# Design review: a nanobody against a putative bacterial pre-16S rRNA nuclease

Target sequence: MTILGLDIGIKRTGVAISNEISSLCTPLDYISSKDNFLEKISKIIEDKKVEKIIIGLPKLLSGREGERAKYSRSISNLIKSKHKTIKVIMWDERLTTKQAEKYLKELDSNKRKIKDKIDSASAVLILENYLVSKGNL

Starting nanobody (VHH): QVQLVESGGGLVQPGRSLRLSCAASGYTFSILSMAWYRQAPGKQRELVASIFSGGTPLYADSVKGRFTISRDNGKNTVYLQMNSLKPEDTAVYYCNVLGRNYWGQGTQVTVSS

Predicted structure:
């Protein structure tokens, strides 16, 4: 099954996709939150025949949900409403993703092609961590 | 328990090559993103290269075009091929699962004439 990973930000959403056997994860280009965001997600779902979506839930270290987490949940609800057969799972990303983001920001950035994939790196980590949790070990 | 063992470091002259290896155990290697980091004396550890489970690499600007990260899932091993080495590449090199804290001892790379 092809699984989509999303790291939803206020301005940009990182995107990752699994292979058809849900074993390897690849970054896709990020999607801007401005123009036609939901339509672009829907196009990926249709073109890649996505069956499941994992959305990172960026809780604070305290375990509380901030504005980014509330926005991510609202996007989850919109996707479910438009794509009723797709399973959407909110995934806790608090510790592992934050450490990786710190290091990835140090790869820093005048490189526009690579920047698009760096913006999606957190989505890859979300998807990989989900797959590990499913006992594919 | 995840265990990571780096090897392949040494003392080399500028312009030469080294290949680092990172043997991983205690985890399903093939579904995790891996990375090489380095730490020079008196400096913070920095990311050098990463490789996602699907094989897409990312590189720091300072090593792009000279270093190549790769993985062999059958051997649970990540490699860093370092070509055209420069004195500023001198550091202890560490591998890790990207975003995790399973730091090993590292392997010393020294580039000096």
């Amino acid at each position: 099954m092809t699984i989509l990973g999303l790291d939803i930000g206020i301005k940009r959403t990182g995107v990752a996709i699994s292979n058809e056997i849900s074993s390897l994860c690849t970054p896709l280009d990020y999607i801007s939150s401005k123009d036609n965001f939901l339509e672009k997600i829907s196009k990926i779902i249709e073109d890649k025949k996505v069956e499941k979506i994992i959305i990172g839930l960026p809780k604070l270290l305290s375990g509380r949900e901030g504005e980014r987490a509330k926005y991510s949940r609202s996007i989850s609800n919109l996707i479910k409403s438009k794509h009723k057969t797709i399973k959407v799972i909110m995934w806790d990303e608090r510790l592992t993703t934050k450490q990786a983001e710190k290091y990835l920001k140090e790869l820093d950035s005048n490189k526009r092609k690579i920047k698009d994939k760096i913006d999606s790196a957190s989505a890859v980590l979300i998807l990989e961590n989900y797959l590990v949790s499913k006992g594919n070990l | 328990q995840v265990q990571l063992v780096e090897s392949g470091g040494g003392l080399v002259q500028p312009g030469r090559s080294l290949r680092l290896s990172c043997a991983a155990s205690g985890y399903t290697f093939s579904i995790l993103s891996m990375a090489w980091y380095r730490q020079a004396p008196g400096k913070q550890r920095e990311l050098v290269a990463s490789i996602f489970s699907g094989g897409t690499p990312l590189y720091a600007d300072s090593v792009k075009g000279r270093f190549t990260i790769s993985r062999d899932n059958g051997k649970n091993t990540v490699y860093l091929q370092m070509n055209s080495l420069k004195p500023e590449d001198t550091a202890v090199y560490y591998c890790n699962v990207l975003g995790r804290n399973y730091w090993g001892q590292g392997t010393q790379v020294t580039v000096s004439s």

The starting binder covered a largely helical face of the target, including Tyr103, Leu107 and residues from Ile118 to Val132, plus the neighbouring Ser23–Pro27 stretch. All structures and effects here come from a structural model and are plausible but untested predictions. Numbering is sequential along each chain, without an antibody scheme. Each candidate was built on and compared with the incumbent, the best design so far.

## 1. S33K

Ser33 in CDR1 hydrogen-bonded to target Glu128 through both backbone and side chain. For S33K, the model expected binding to fall sharply. No reliable pose emerged. Despite its complementary charge, lysine was probably too long for the space.

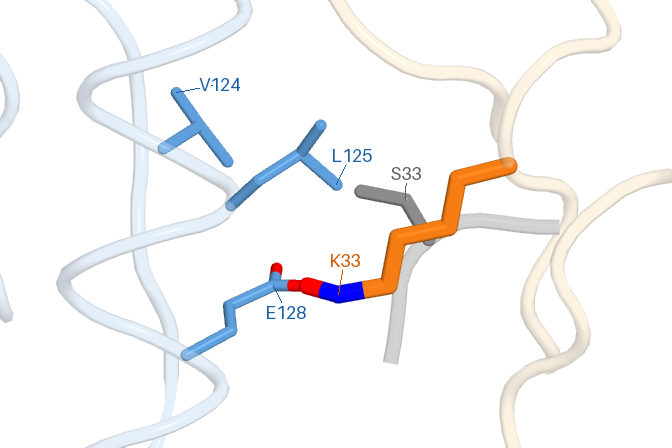
S33K near target Val124, Leu125 and Glu128, with the old side chain gray, the new one orange and target residues blue. These views use one predicted model apiece and draw its polar contacts as dashes; only those that persist from model to model count as bonds in the text.

## 2. Y59I

Tyr59 in CDR2 only grazed target Leu107. With Y59I in place, predicted binding stayed about level. Isoleucine brushed target Ile114 instead, while gains and losses elsewhere apparently balanced. The starting design remained the incumbent.

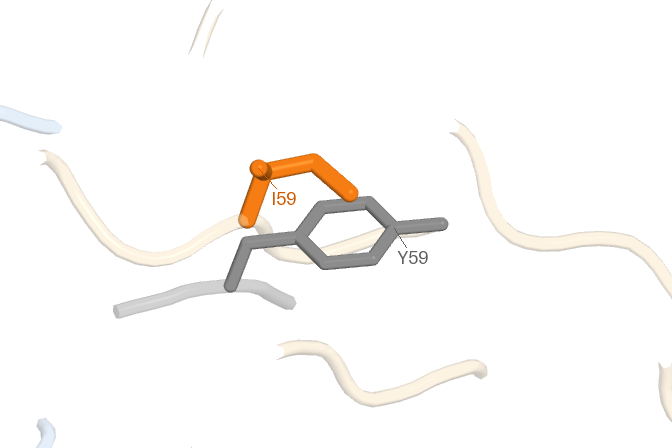
Y59I, with no target residue near enough to draw.

## 3. Y27N

Tyr27 in CDR1 lay in marginal contact with target Val132. The Y27N candidate was predicted to bind about as tightly as the incumbent and was not kept. Asparagine just reached target Leu137, and the ring seemed dispensable.

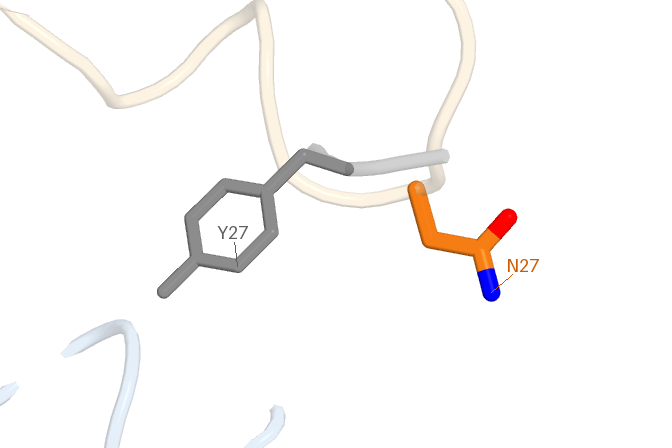
Y27N, with the old binder laid onto the new pose and no target residue within drawing range.

## 4. S53A

Ser53 in CDR2 rested on target Leu24 and hydrogen-bonded to the target's Cys25 backbone and Glu128. For S53A, the model expected a steep drop in binding. It could not place the binder confidently. Alanine lacks only serine's hydroxyl, suggesting that this group anchored the loop.

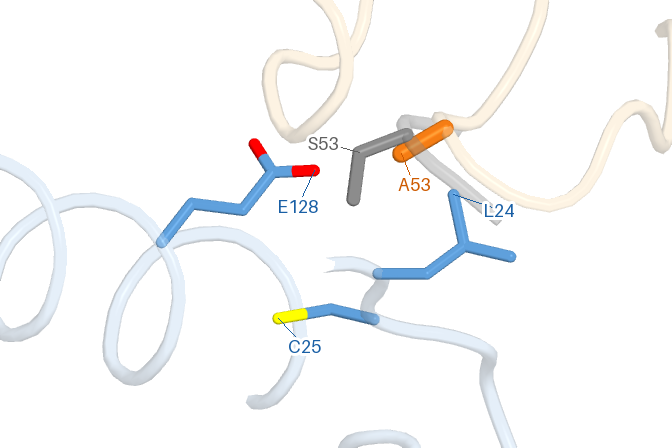
S53A beside target Leu24, Cys25 and Glu128.

## 5. G54S

Gly54 in CDR2 shared a backbone-to-backbone hydrogen bond with target Cys25. With G54S in place, predicted binding fell. Serine met target Thr26, but the backbone bond disappeared, as did a bond from binder Ser53 to target Glu128. Glycine probably allowed a closer approach to the strand.

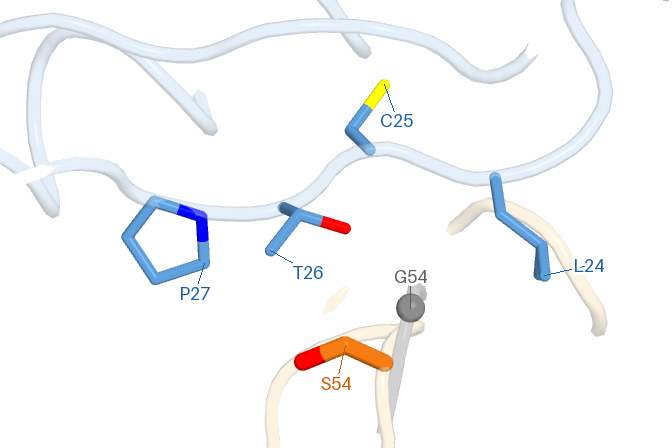
G54S alongside target Leu24 through Pro27.

## 6. S33R

This substitution replaced binder Ser33, a hydrogen-bond partner of target Glu128, with arginine. The candidate was predicted to bind far less tightly than the incumbent. As with lysine, the pose was uncertain, again suggesting that charge could not compensate for bulk.

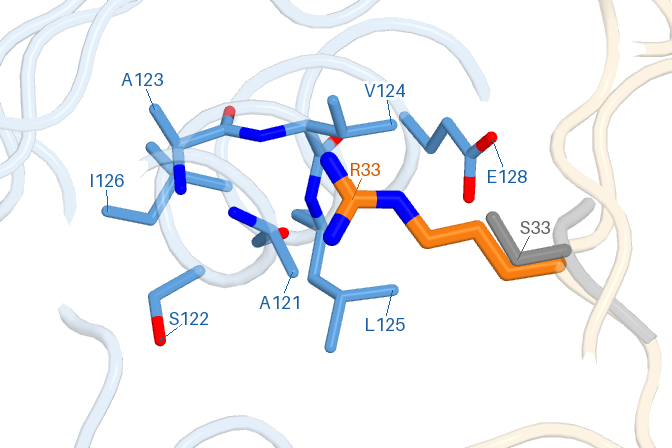
S33R laid onto the earlier design's pose, near target Ala121 through Ile126 and Glu128.

## 7. T56I

Thr56 in CDR2 sat against target Pro27. For T56I, the model expected binding to fall. Isoleucine kept that contact and also reached target Lys117, so the contacts did not explain the decline.

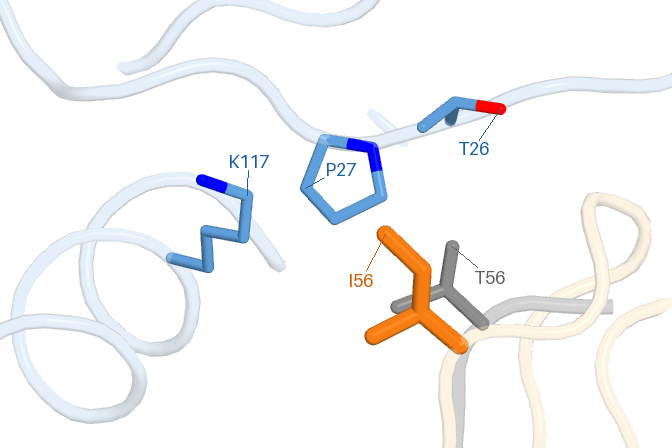
T56I with target Thr26, Pro27 and Lys117.

## 8. L98I

Leu98 in CDR3 packed against target Leu125. With L98I in place, predicted binding rose, and the candidate became the incumbent. Isoleucine touched both Leu125 and Tyr103 of the target, and binder Ser50 gained a hydrogen bond to that tyrosine. Some packing was lost elsewhere, but the earlier branch point probably suited this hydrophobic patch.

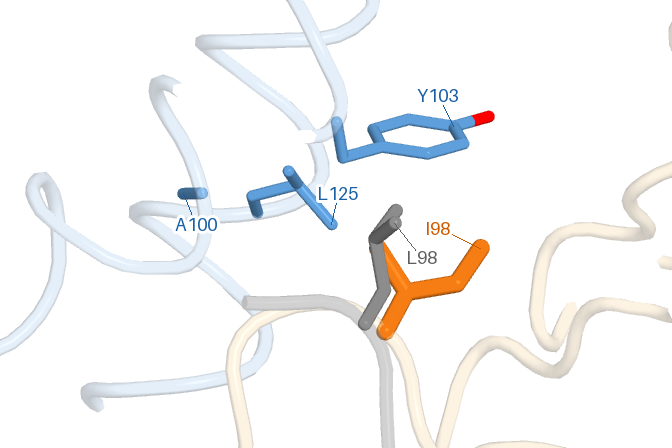
L98I among target Ala100, Tyr103 and Leu125.

## 9. F52W

Phe52 in CDR2 nestled against target Pro27, Ala121 and Val124. The F52W candidate was predicted to bind much less tightly than the incumbent. Tryptophan kept those partners and added target Tyr103 and Leu107, but binder Ser53 lost its packing on target Leu24. The larger ring may have crowded the site and displaced its neighbour.

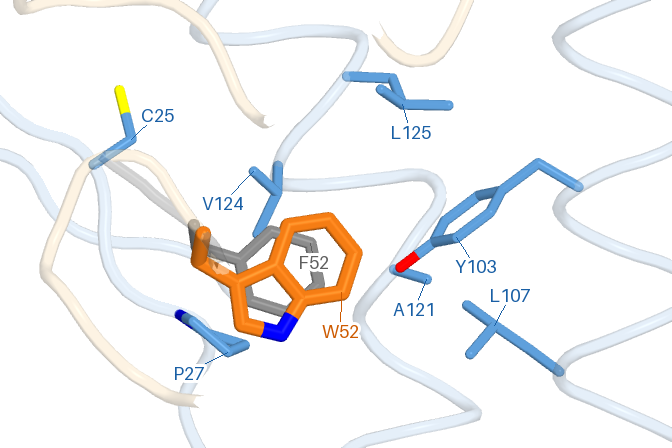
F52W with surrounding target residues, including Pro27, Tyr103, Ala121 and Val124.

## 10. G99L

Gly99 in CDR3 made only glancing contact with target Gln99 and Ala100. For G99L, the model expected binding to rise, making this the new incumbent. Leucine packed against target Leu125, Glu128 and Asn129, probably filling space that glycine had left empty. Binder Tyr37 and Asn96 also gained hydrogen bonds to target Gln99.

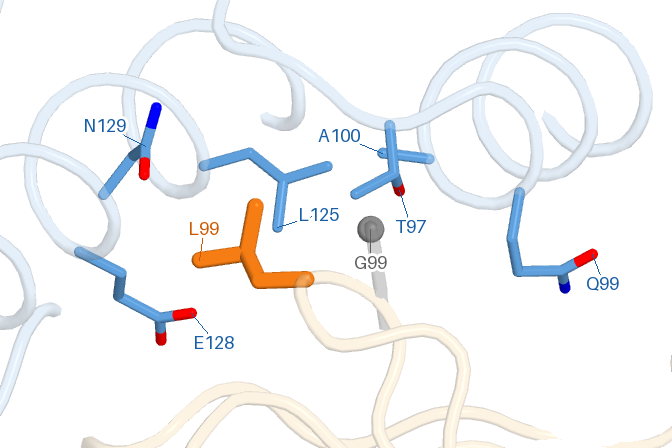
G99L near target Gln99, Ala100, Leu125, Glu128 and Asn129.

## 11. S50M

Ser50 in CDR2 lay against target Tyr103 and hydrogen-bonded to it. With S50M in place, predicted binding fell. Methionine contacted target Leu107 instead, the pose shifted, and binder Tyr37 and Asn96 lost their bonds to target Gln99. Extra hydrophobic packing apparently could not replace these polar contacts.

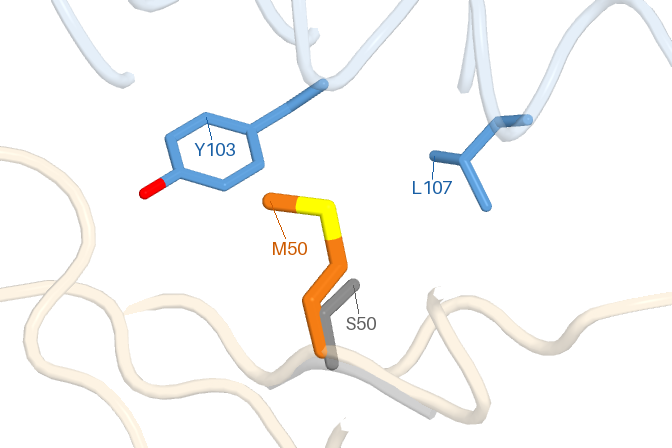
S50M beside target Tyr103 and Leu107.

## 12. I31F

Ile31 in CDR1 no longer had a consistent target partner in the incumbent. The I31F candidate was predicted to bind more tightly and was carried forward. Phenylalanine packed against target Ser23, Leu24 and Leu137. Its ring probably spanned a gap between these loop residues that isoleucine could not.

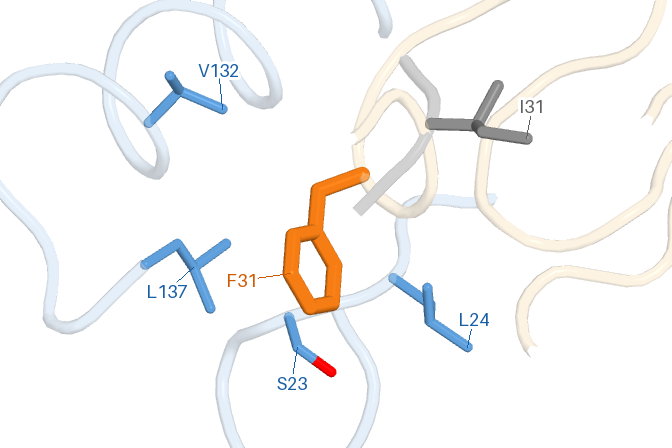
I31F near target Ser23, Leu24, Val132 and Leu137, with the old binder laid onto the new pose.

## 13. F52W

This substitution returned on the updated incumbent, where binder Phe52 still contacted target Pro27, Ala121 and Val124. The model expected binding to fall heavily. This time it found no dependable pose, consistent with a site too tight for tryptophan.

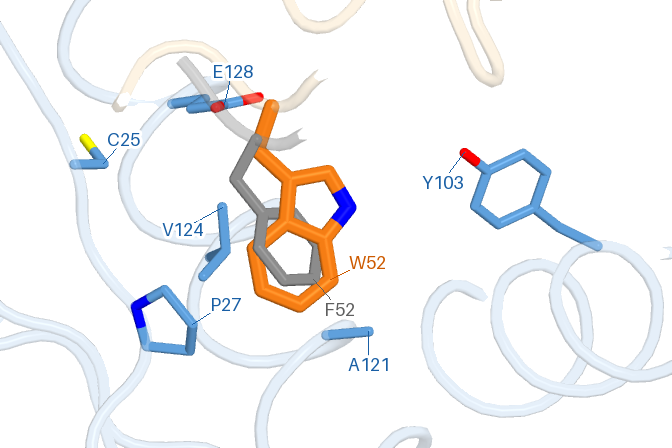
F52W among target Cys25, Pro27, Tyr103, Ala121, Val124 and Glu128.

## 14. I98W

Ile98 in CDR3 packed against target Ala100, Tyr103 and Leu125, while its backbone hydrogen-bonded to target Thr97. With I98W in place, predicted binding dropped sharply. Tryptophan only skimmed target Leu125, and the binder shifted toward target Lys113, Ile114 and Lys117, losing hydrogen bonds to target Gln99 and Tyr103. The indole was probably too large to fit between the helices.

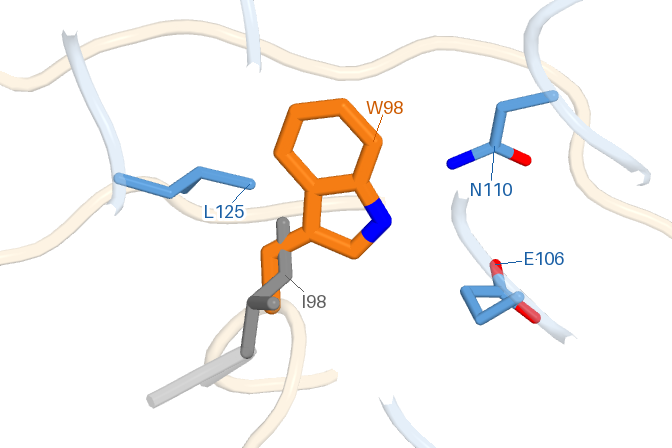
I98W with target Glu106, Asn110 and Leu125, the old binder laid onto the new pose.

## 15. S53L

Binder Ser53 still linked the target's Cys25 backbone to its Glu128, touching target Leu24 as well. The S53L candidate was predicted to bind far more weakly than the incumbent. Leucine retained the Leu24 packing and the backbone bond to Glu128, but neither of the other hydrogen bonds. Binder Phe31 and Ile98 also lost packing. The missing hydroxyl was the likely cause, perhaps compounded by bulk.

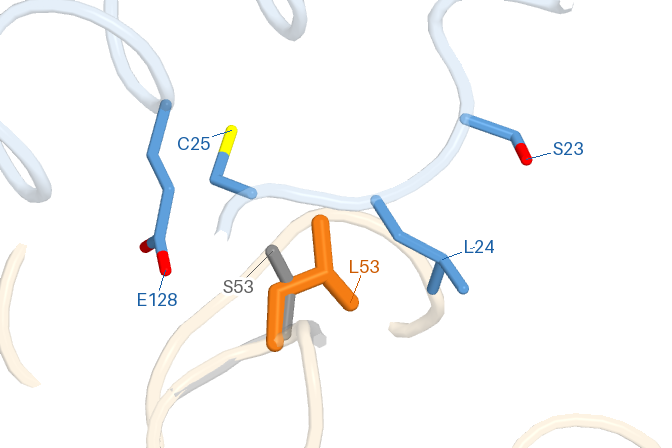
S53L next to target Ser23, Leu24, Cys25 and Glu128.

## 16. S53V

Here valine replaced binder Ser53, the residue bridging target Cys25 and Glu128. For S53V, the model expected a large fall in binding. No trustworthy pose resulted. Alanine, valine and leucine differ in size but all lack a hydroxyl, pointing to hydrogen bonding as the common loss.

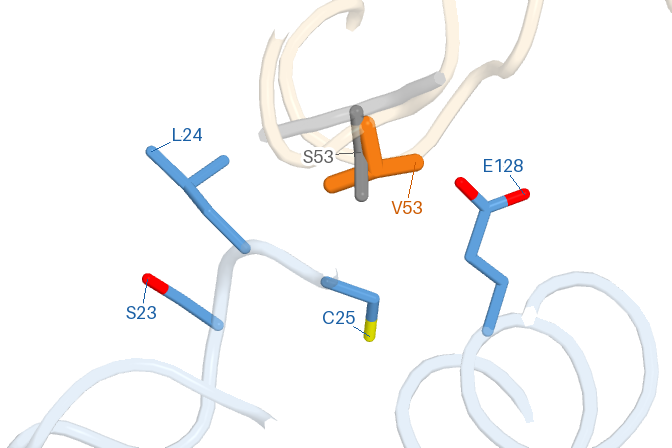
S53V laid onto the earlier design's pose, beside target Ser23, Leu24, Cys25 and Glu128.

## 17. N101Q

Asn101 in CDR3 leaned on target Gln99. With N101Q in place, predicted binding stayed roughly level, and the incumbent stood. Glutamine kept the contact, although binder Tyr37 lost its hold on target Glu106. The longer amide appeared to offer no advantage.

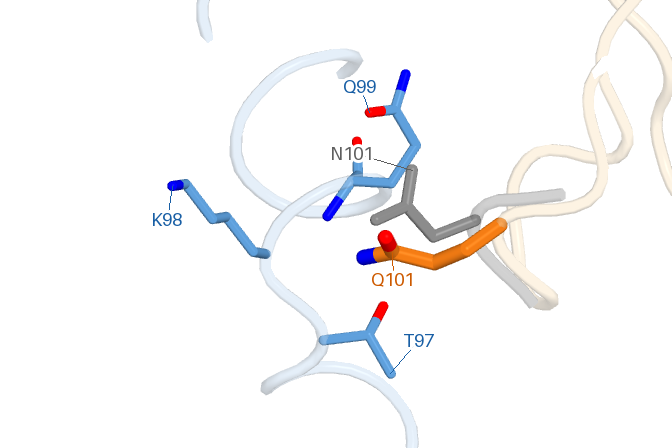
N101Q near target Thr97, Lys98 and Gln99.

## The final design

The best design was candidate 12, carrying L98I, G99L and I31F. Its modelled interface was confident, and it was predicted to bind far better than the starting nanobody.

Final sequence: QVQLVESGGGLVQPGRSLRLSCAASGYTFSFLSMAWYRQAPGKQRELVASIFSGGTPLYADSVKGRFTISRDNGKNTVYLQMNSLKPEDTAVYYCNVILRNYWGQGTQVTVSS

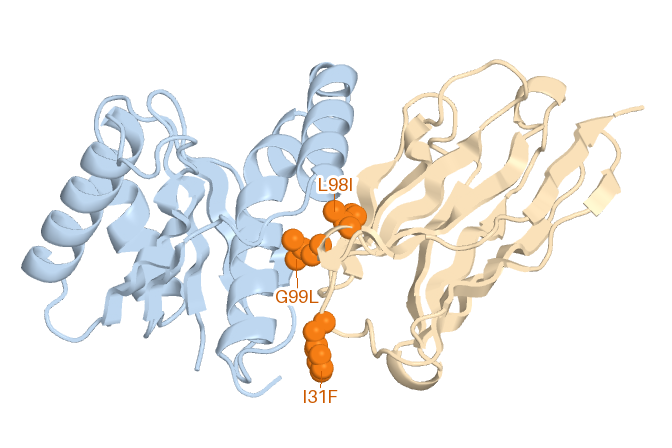
The final complex, with the target pale blue, the binder pale orange and the side chains changed from the start as orange spheres.

## What this target wants

The predictions favored small residues at the polar core of the interface: binder Ser33 and Ser53 for target Glu128, Ser53 and Gly54 for the target's Cys25 backbone, and Ser50 for target Tyr103.

Around that core, they favored hydrophobic side chains matched to the available space. Binder Phe52 suited target Pro27, Ala121 and Val124, Ile98 and Leu99 covered target Leu125, and Phe31 bridged target Leu24 and Leu137. Binder Tyr37, Leu47 and Asn96 added contacts along the target's Gln99–Leu107 helix, though none was varied.

The model disfavored long basic residues at binder position 33, nonpolar residues at 53, tryptophan at 52 or 98 and, less severely, methionine at 50, serine at 54 and isoleucine at 56. Substitutions at 27, 59 and 101 made little difference. Predicted gains came from better packing beside the hydrogen-bonded core while leaving that core intact.